# Tuning an antibody against an Mrr-like N-terminal domain

The target is the restriction system protein Mrr-like N-terminal domain-containing protein from Pseudomonadota.

Target sequence, possibly a single domain: MQDYDLPQIAIDELIRLAKEVGTPIEDRPEFQILWDERLIMGGDKKRVHITQRGKSWLQRRGFIPS

Starting antibody Fv, with heavy (HC) and light (LC) chains each numbered sequentially: VH: QVQLQESGPGLVKPSETLSLTCTVSGGSVNSRNSDLGWIRQPPGKGLEWIGSIYNRDDEIYNPSLKSRVTISVDTSKNQFSLKMNSMTAADTAVYYCARFELLRLRSSGFSYALFPLYWGQGTLVTVSS VL: QSALTQPPSVSGAPGQRVAISCTGSSANTDLKDSLHWYQQLPRTAPKLLIYGTDGRPSGVPDRFSGSQSGTSASLVITGLQPEDEADYFCQSLEVINELHVFGTGTKVTVL

Every structure and outcome here is a computational prediction, and nothing has been measured in the laboratory.

## The HC CDR3 loop and target Trp35

Judged against the starting design, our first incumbent, the HC S108E and Y112F mutant has a predicted hold that is neither firmer nor looser. HC Glu108 forms a salt bridge with target Lys45, where serine had no lasting partner. HC Phe112 still rests against target Trp35 but loses the backbone hydrogen bond to target Gly42. The gains and losses may cancel.

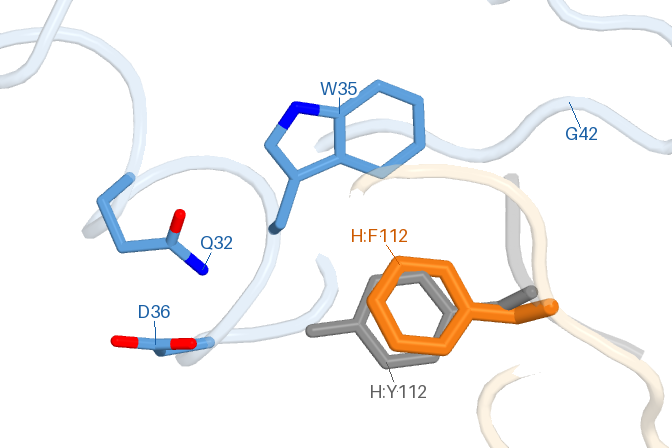
HC Y112F near target Gln32, Trp35, Asp36 and Gly42, with the old side chain gray, the new one orange and target residues blue. These views use one predicted model apiece and draw its polar contacts as dashes; the description keeps to bonds found in a majority of the models.

The predicted effect of HC Y112R on binding is neutral. Arginine keeps the contact with target Trp35 and adds a salt bridge to target Asp36, while the backbone bond to target Gly42 disappears. An aromatic ring seems optional here, perhaps because arginine's flat, cationic end also suits a tryptophan surface.

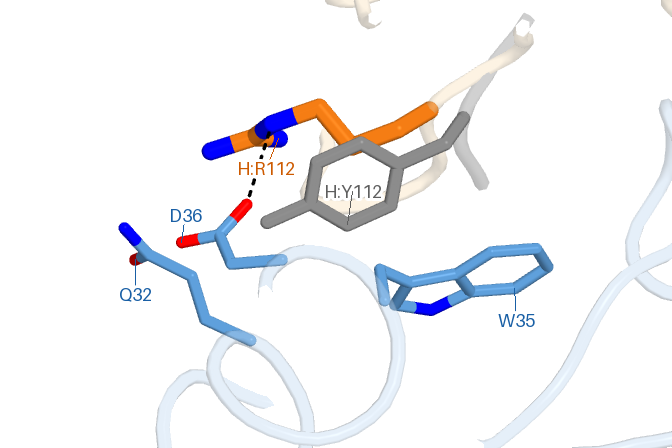
HC Y112R near target Gln32, Trp35 and Asp36, with the old binder laid onto the new pose.

## Around the target's arginines

The mutant combining HC D35H with LC D33H and E98S is classed as strongly affinity-reducing in the prediction. In the incumbent, HC Asp35 pairs with target Arg38, LC Asp33 touches target Gly43, and LC Glu98 hydrogen-bonds to the backbone of target Gln52. The mutant cannot be placed reliably, so the loss of these interactions is only a plausible cause.

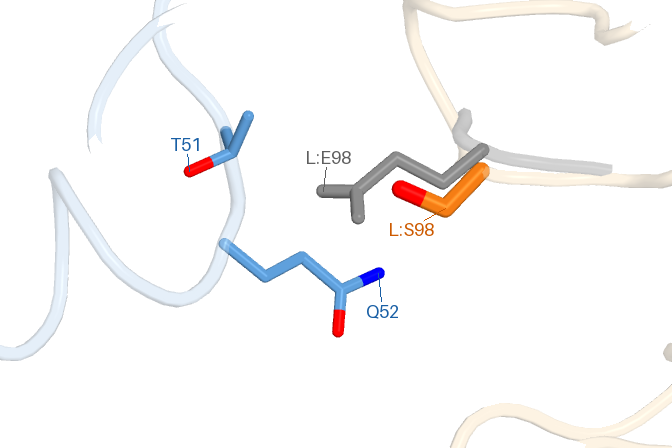
LC E98S beside target Thr51 and Gln52, with the mutant laid onto the earlier design's pose.

With HC L102E plus LC D30K and E98K, the predicted hold is far looser than the incumbent's. No trustworthy binding geometry emerges. HC Leu102 originally lies against target Arg38, and LC Asp30 forms a salt bridge with target Arg47. LC Lys30 could repel that arginine, but the charge changes cannot be judged separately.

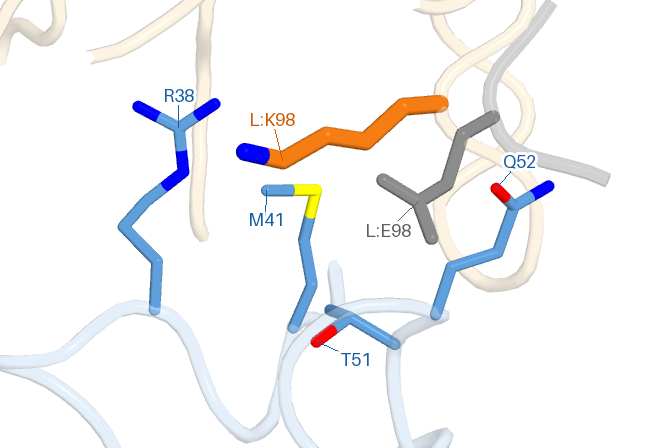
LC E98K near target Arg38, Met41, Thr51 and Gln52, with the mutant laid onto the earlier design's pose.

The computed effect of HC L102Y with LC D30H and E98S on binding is neutral. HC Tyr102 reaches beyond target Arg38 to Met41 and Trp35, hydrogen-bonding to the latter's backbone. LC His30 touches target Arg47 without the former salt bridge, and LC Ser98 loses contact. The larger tyrosine may compensate for the LC losses.

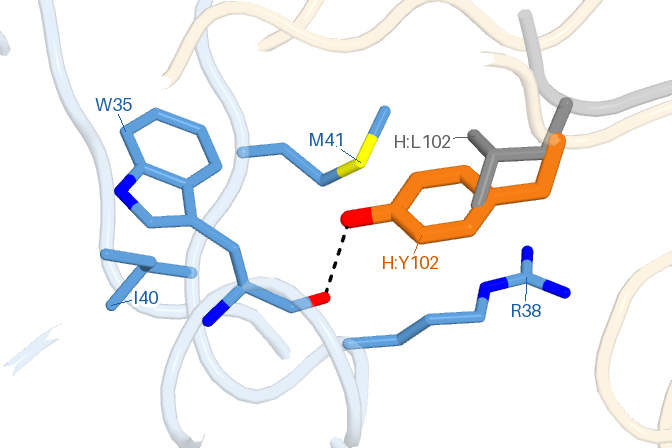
HC L102Y among target Trp35, Arg38, Ile40 and Met41.

HC Y54E, F110H and S111R together are predicted to be affinity-neutral. HC Glu54 forms salt bridges with target Arg38 and Arg53, which tyrosine only leaned against. In a shifted pose, HC His110 meets target Lys45 instead of Gln32 and Trp35, while HC Arg111 keeps serine's bond to the target Gly43 backbone. Complementary charges bring no net gain, possibly because packing around target Trp35 is lost.

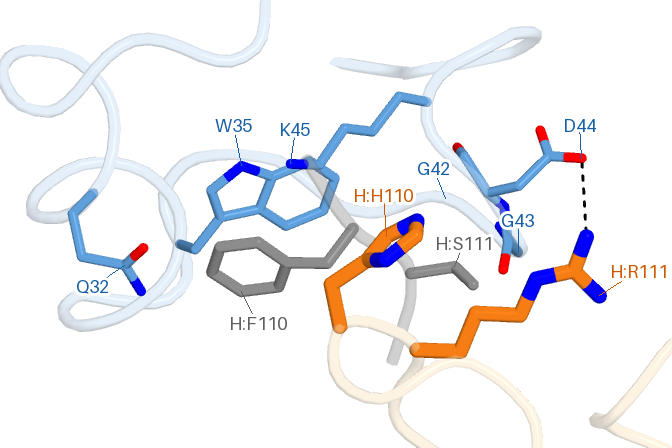
HC F110H and S111R near target Gln32, Trp35, Gly43 and Lys45.

## The LC CDR3 loop

Against the incumbent, still the starting design, LC E98N has a looser predicted hold. Glutamate lies along target Thr51 and Gln52 and bonds to the latter's backbone. The shorter, uncharged asparagine may not reproduce that fit, although the mutant's placement is too uncertain to tell.

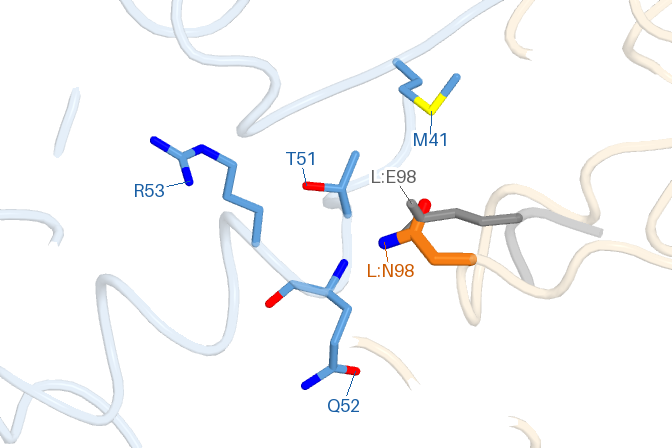
LC E98N near target Met41, Thr51, Gln52 and Arg53.

The predicted effect of LC L93A on binding is negative. Leucine only grazes target Met41, and the mutant has no dependable pose, so direct contacts explain little. The leucine may help support the shape of its own loop.

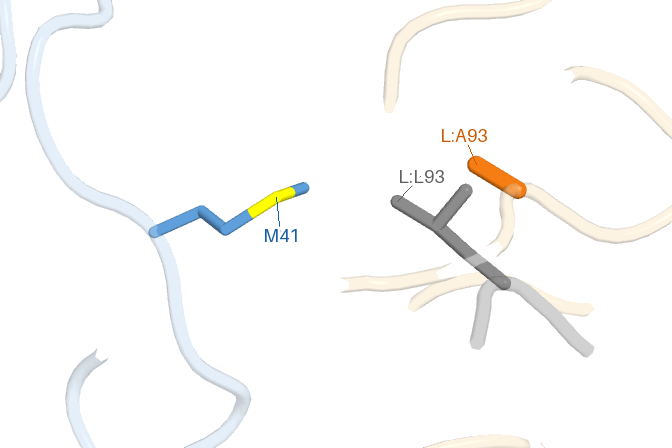
LC L93A beside target Met41.

## HC CDR2 and the CDR1 loops

HC Y54W with LC S34W is classed as affinity-enhancing in the prediction, and this mutant becomes the incumbent. HC Trp54 retains tyrosine's contacts with target Arg38 and Arg53 and extends to target Glu37. LC Trp34 reaches target Gly42, where serine made no stable contact. Glycine leaves its backbone accessible to a flat ring, so either substitution could contribute.

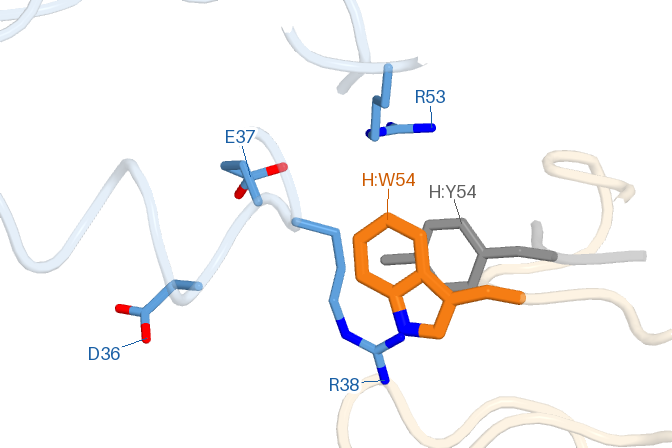
HC Y54W near target Asp36, Glu37, Arg38 and Arg53.

Judged against this new incumbent, the HC R32F, F110R and Y112W mutant has a looser modelled hold. HC Phe32 gives up a salt bridge with target Glu37 and merely brushes target Arg38. HC Arg110 turns packing against target Asp27 into a salt bridge and bonds to target Gln32, while HC Trp112 stays on target Trp35. The lost charge pair may outweigh these additions.

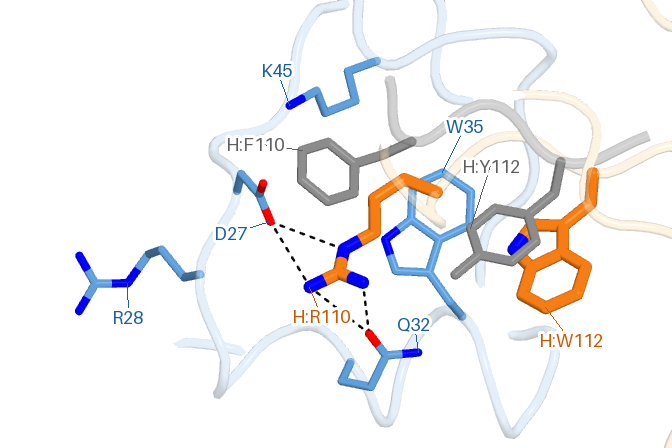
HC F110R and Y112W near target Asp27, Gln32, Trp35 and Lys45.

The computed effect of HC S34P on binding is negative. Only a marginal contact with target Arg38 disappears, which hardly explains the result. Proline restricts the backbone and removes its amide hydrogen, so it may distort the loop beside HC Asp35.

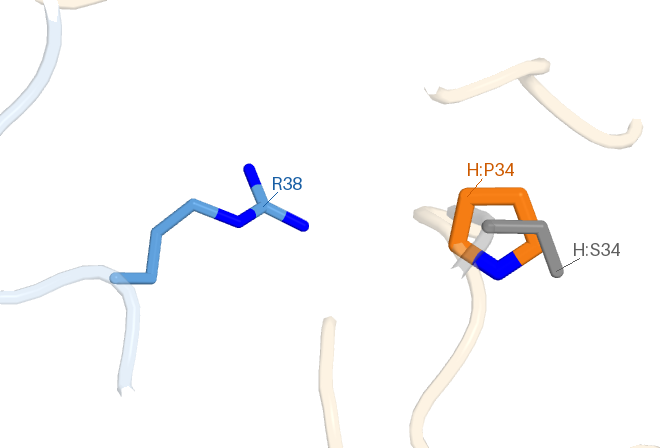
HC S34P beside target Arg38.

LC D30Y is predicted to be affinity-neutral. In this incumbent, aspartate only skims target Arg47 and His49. Tyrosine settles against both and hydrogen-bonds to the histidine, so a richer set of contacts does not by itself make a better design.

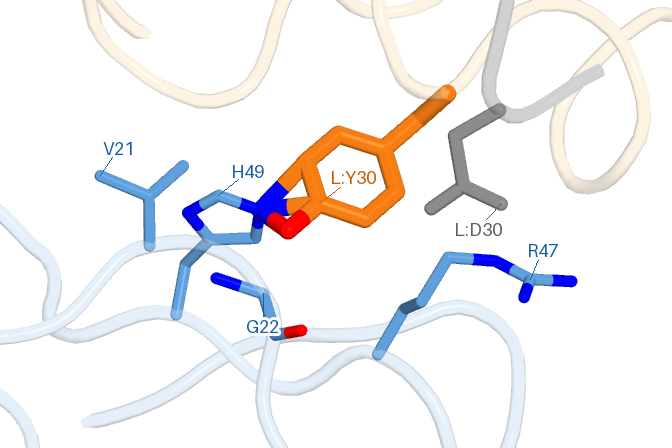
LC D30Y near target Val21, Gly22, Arg47 and His49.

With HC F110I and LC W34D, the expected hold is about as firm as the incumbent's. HC Ile110 keeps contact with target Asp27 but leaves Lys45, and LC Asp34 touches target Gly43 instead of Gly42. LC Trp34 thus appears replaceable, although a new salt bridge from HC Arg104 to target Asp27 may mask a cost.

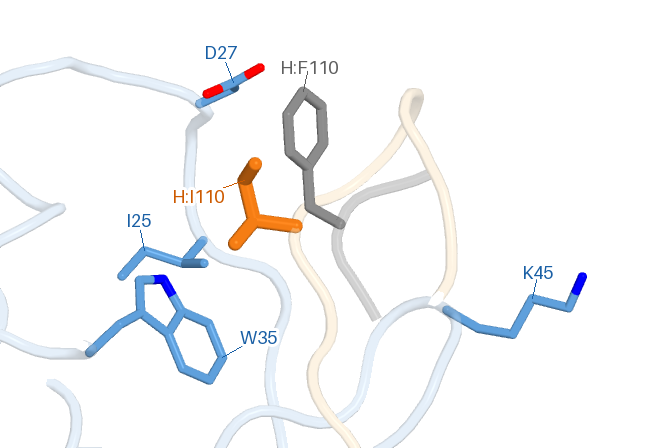
HC F110I near target Ile25, Asp27, Trp35 and Lys45.

## The patch around target Arg38 and Arg53

The predicted effect of HC D35G and L102F with LC D30I on binding is negative. HC Phe102 contacts target Arg38 more fully than leucine does, but HC Gly35 forfeits the salt bridge to it, and LC Ile30 finds no partner. The pose moves, and HC Trp54 leaves target Glu37 and Arg53. Both mutants lacking HC Asp35 fare poorly, suggesting that it is an anchor, though neither isolates it.

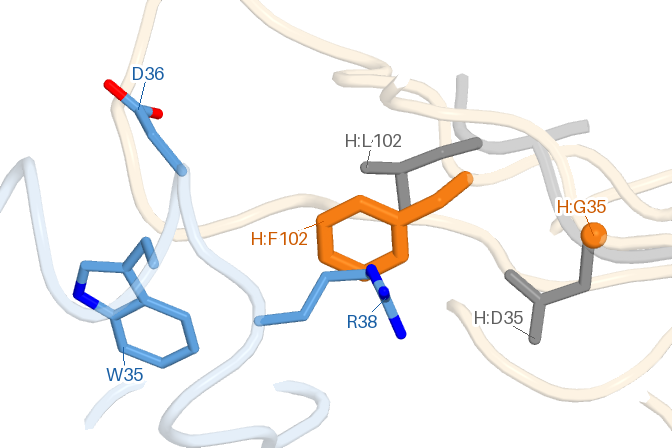
HC L102F and D35G near target Trp35, Asp36 and Arg38, with the old binder laid onto the new pose.

HC D58E and L114T with LC E98I are computed to be affinity-reducing. HC Glu58 preserves the salt bridge to target Arg53, and HC Thr114, like leucine, scarcely reaches target Arg38. LC Ile98 still touches target Met41 and Thr51, but its side chain cannot hydrogen-bond to the target Gln52 backbone. That is the clearest loss, although the HC substitutions may also matter.

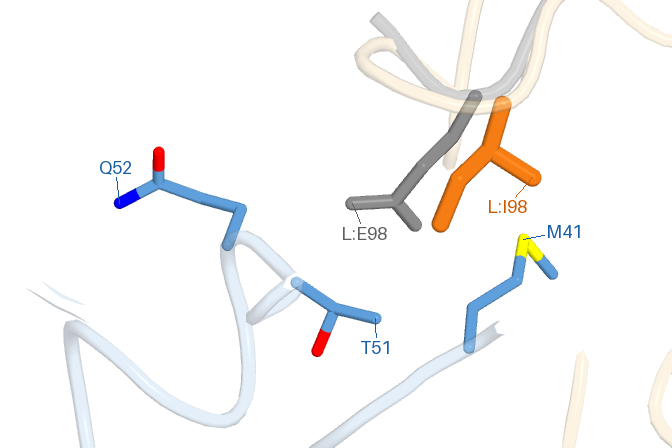
LC E98I beside target Met41, Thr51 and Gln52.

Judged against the incumbent, HC W54F has a firmer predicted hold, and it is carried forward alongside LC Trp34. Phenylalanine touches target Glu37, Arg38 and Arg53, just as tryptophan does. As the pose adjusts, HC Asn33 gains a backbone hydrogen bond to target Arg38, HC Leu102 meets target Trp35, and HC Arg104 pairs with target Asp27. The smaller ring may let neighboring loops seat better.

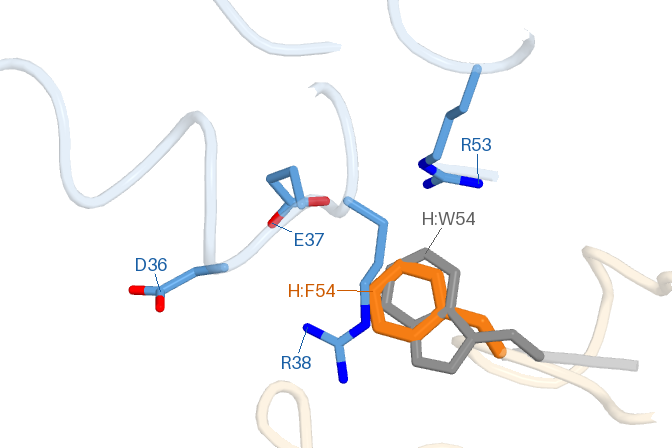
HC W54F near target Asp36, Glu37, Arg38 and Arg53.

## The CDR3 loops of both chains

The modelled effect of HC S108R and F110W on binding is negative. HC Arg108 finds no more of a partner than serine, and HC Trp110 simply keeps the contact with target Asp27. The recently gained contacts of HC Asn33 and Leu102 vanish, suggesting that the added bulk disturbs the fit elsewhere.

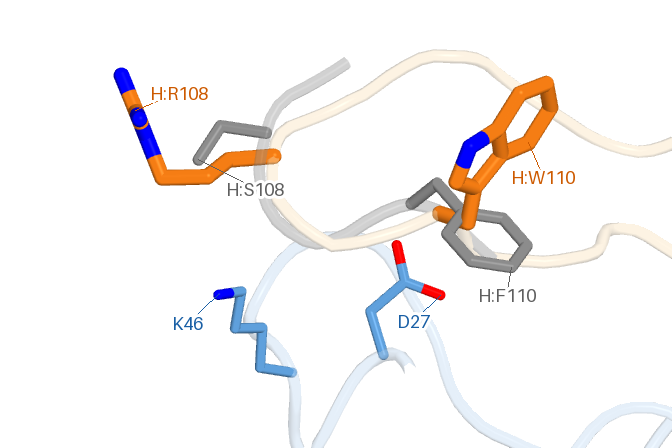
HC F110W and S108R near target Asp27 and Lys46, with the old binder laid onto the new pose.

HC Y112R with LC L35F and E98I is predicted to be affinity-enhancing and becomes the incumbent. HC Arg112 keeps tyrosine's contacts with target Gln32 and Trp35, while LC Phe35, like leucine, makes no lasting contact. LC Ile98 lies against target Arg38 and Thr51, losing glutamate's bond to the target Gln52 backbone.

In the shifted pose, however, LC Ile96 bonds backbone to backbone with target Gln52, and HC Asn55 bonds to target Glu37. This rearrangement may explain why substitutions seen earlier in neutral or poorer mutants work together here, but none earns the credit alone.

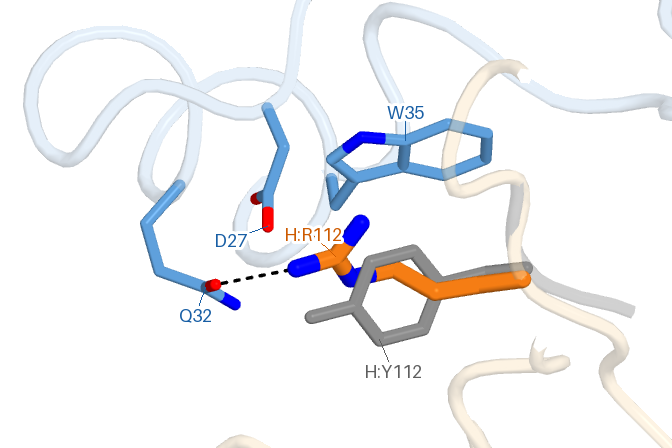
HC Y112R near target Asp27, Gln32 and Trp35.

## What the target surface wants

The best design carries HC Y54F and Y112R with LC S34W, L35F and E98I. Its predicted binding is far better than the starting design's, and its interface is modelled with confidence.

Final sequence: VH: QVQLQESGPGLVKPSETLSLTCTVSGGSVNSRNSDLGWIRQPPGKGLEWIGSIFNRDDEIYNPSLKSRVTISVDTSKNQFSLKMNSMTAADTAVYYCARFELLRLRSSGFSRALFPLYWGQGTLVTVSS VL: QSALTQPPSVSGAPGQRVAISCTGSSANTDLKDWFHWYQQLPRTAPKLLIYGTDGRPSGVPDRFSGSQSGTSASLVITGLQPEDEADYFCQSLEVINILHVFGTGTKVTVL

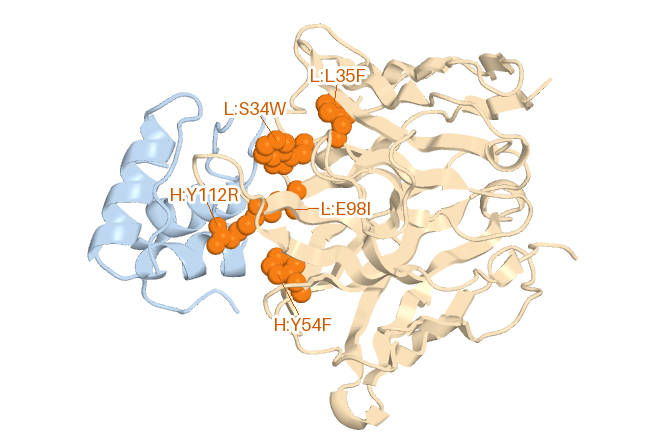
The whole final complex, with the target pale blue, the binder pale orange and side chains that differ from the start as orange spheres.

The predictions favor meeting target Arg38 and Arg53 with acids, HC Asp35 and Asp58, and an aromatic ring at HC position 54. Phenylalanine in place of tryptophan there is the only gain traced to a single substitution.

Around target Trp35 and Met41, they favor nonpolar packing from HC Leu102 and LC Leu93 and Val95, with arginine or an aromatic residue at HC position 112. The target's acidic Asp27 and Asp36 are met by HC Arg104 and Arg32, respectively. A hydrogen bond to the target Gln52 backbone, from LC Glu98 or the LC Ile96 backbone, appears useful, although one neutral mutant loses the glutamate's bond without a net cost. Isoleucine at LC position 98 is supported only in its final combination.

The predictions argue against proline at HC position 34, alanine at LC position 93 and asparagine at LC position 98. Less directly, they discourage removing HC Asp35 or Arg32, putting lysines at LC positions 30 and 98, and enlarging HC positions 108 and 110 together.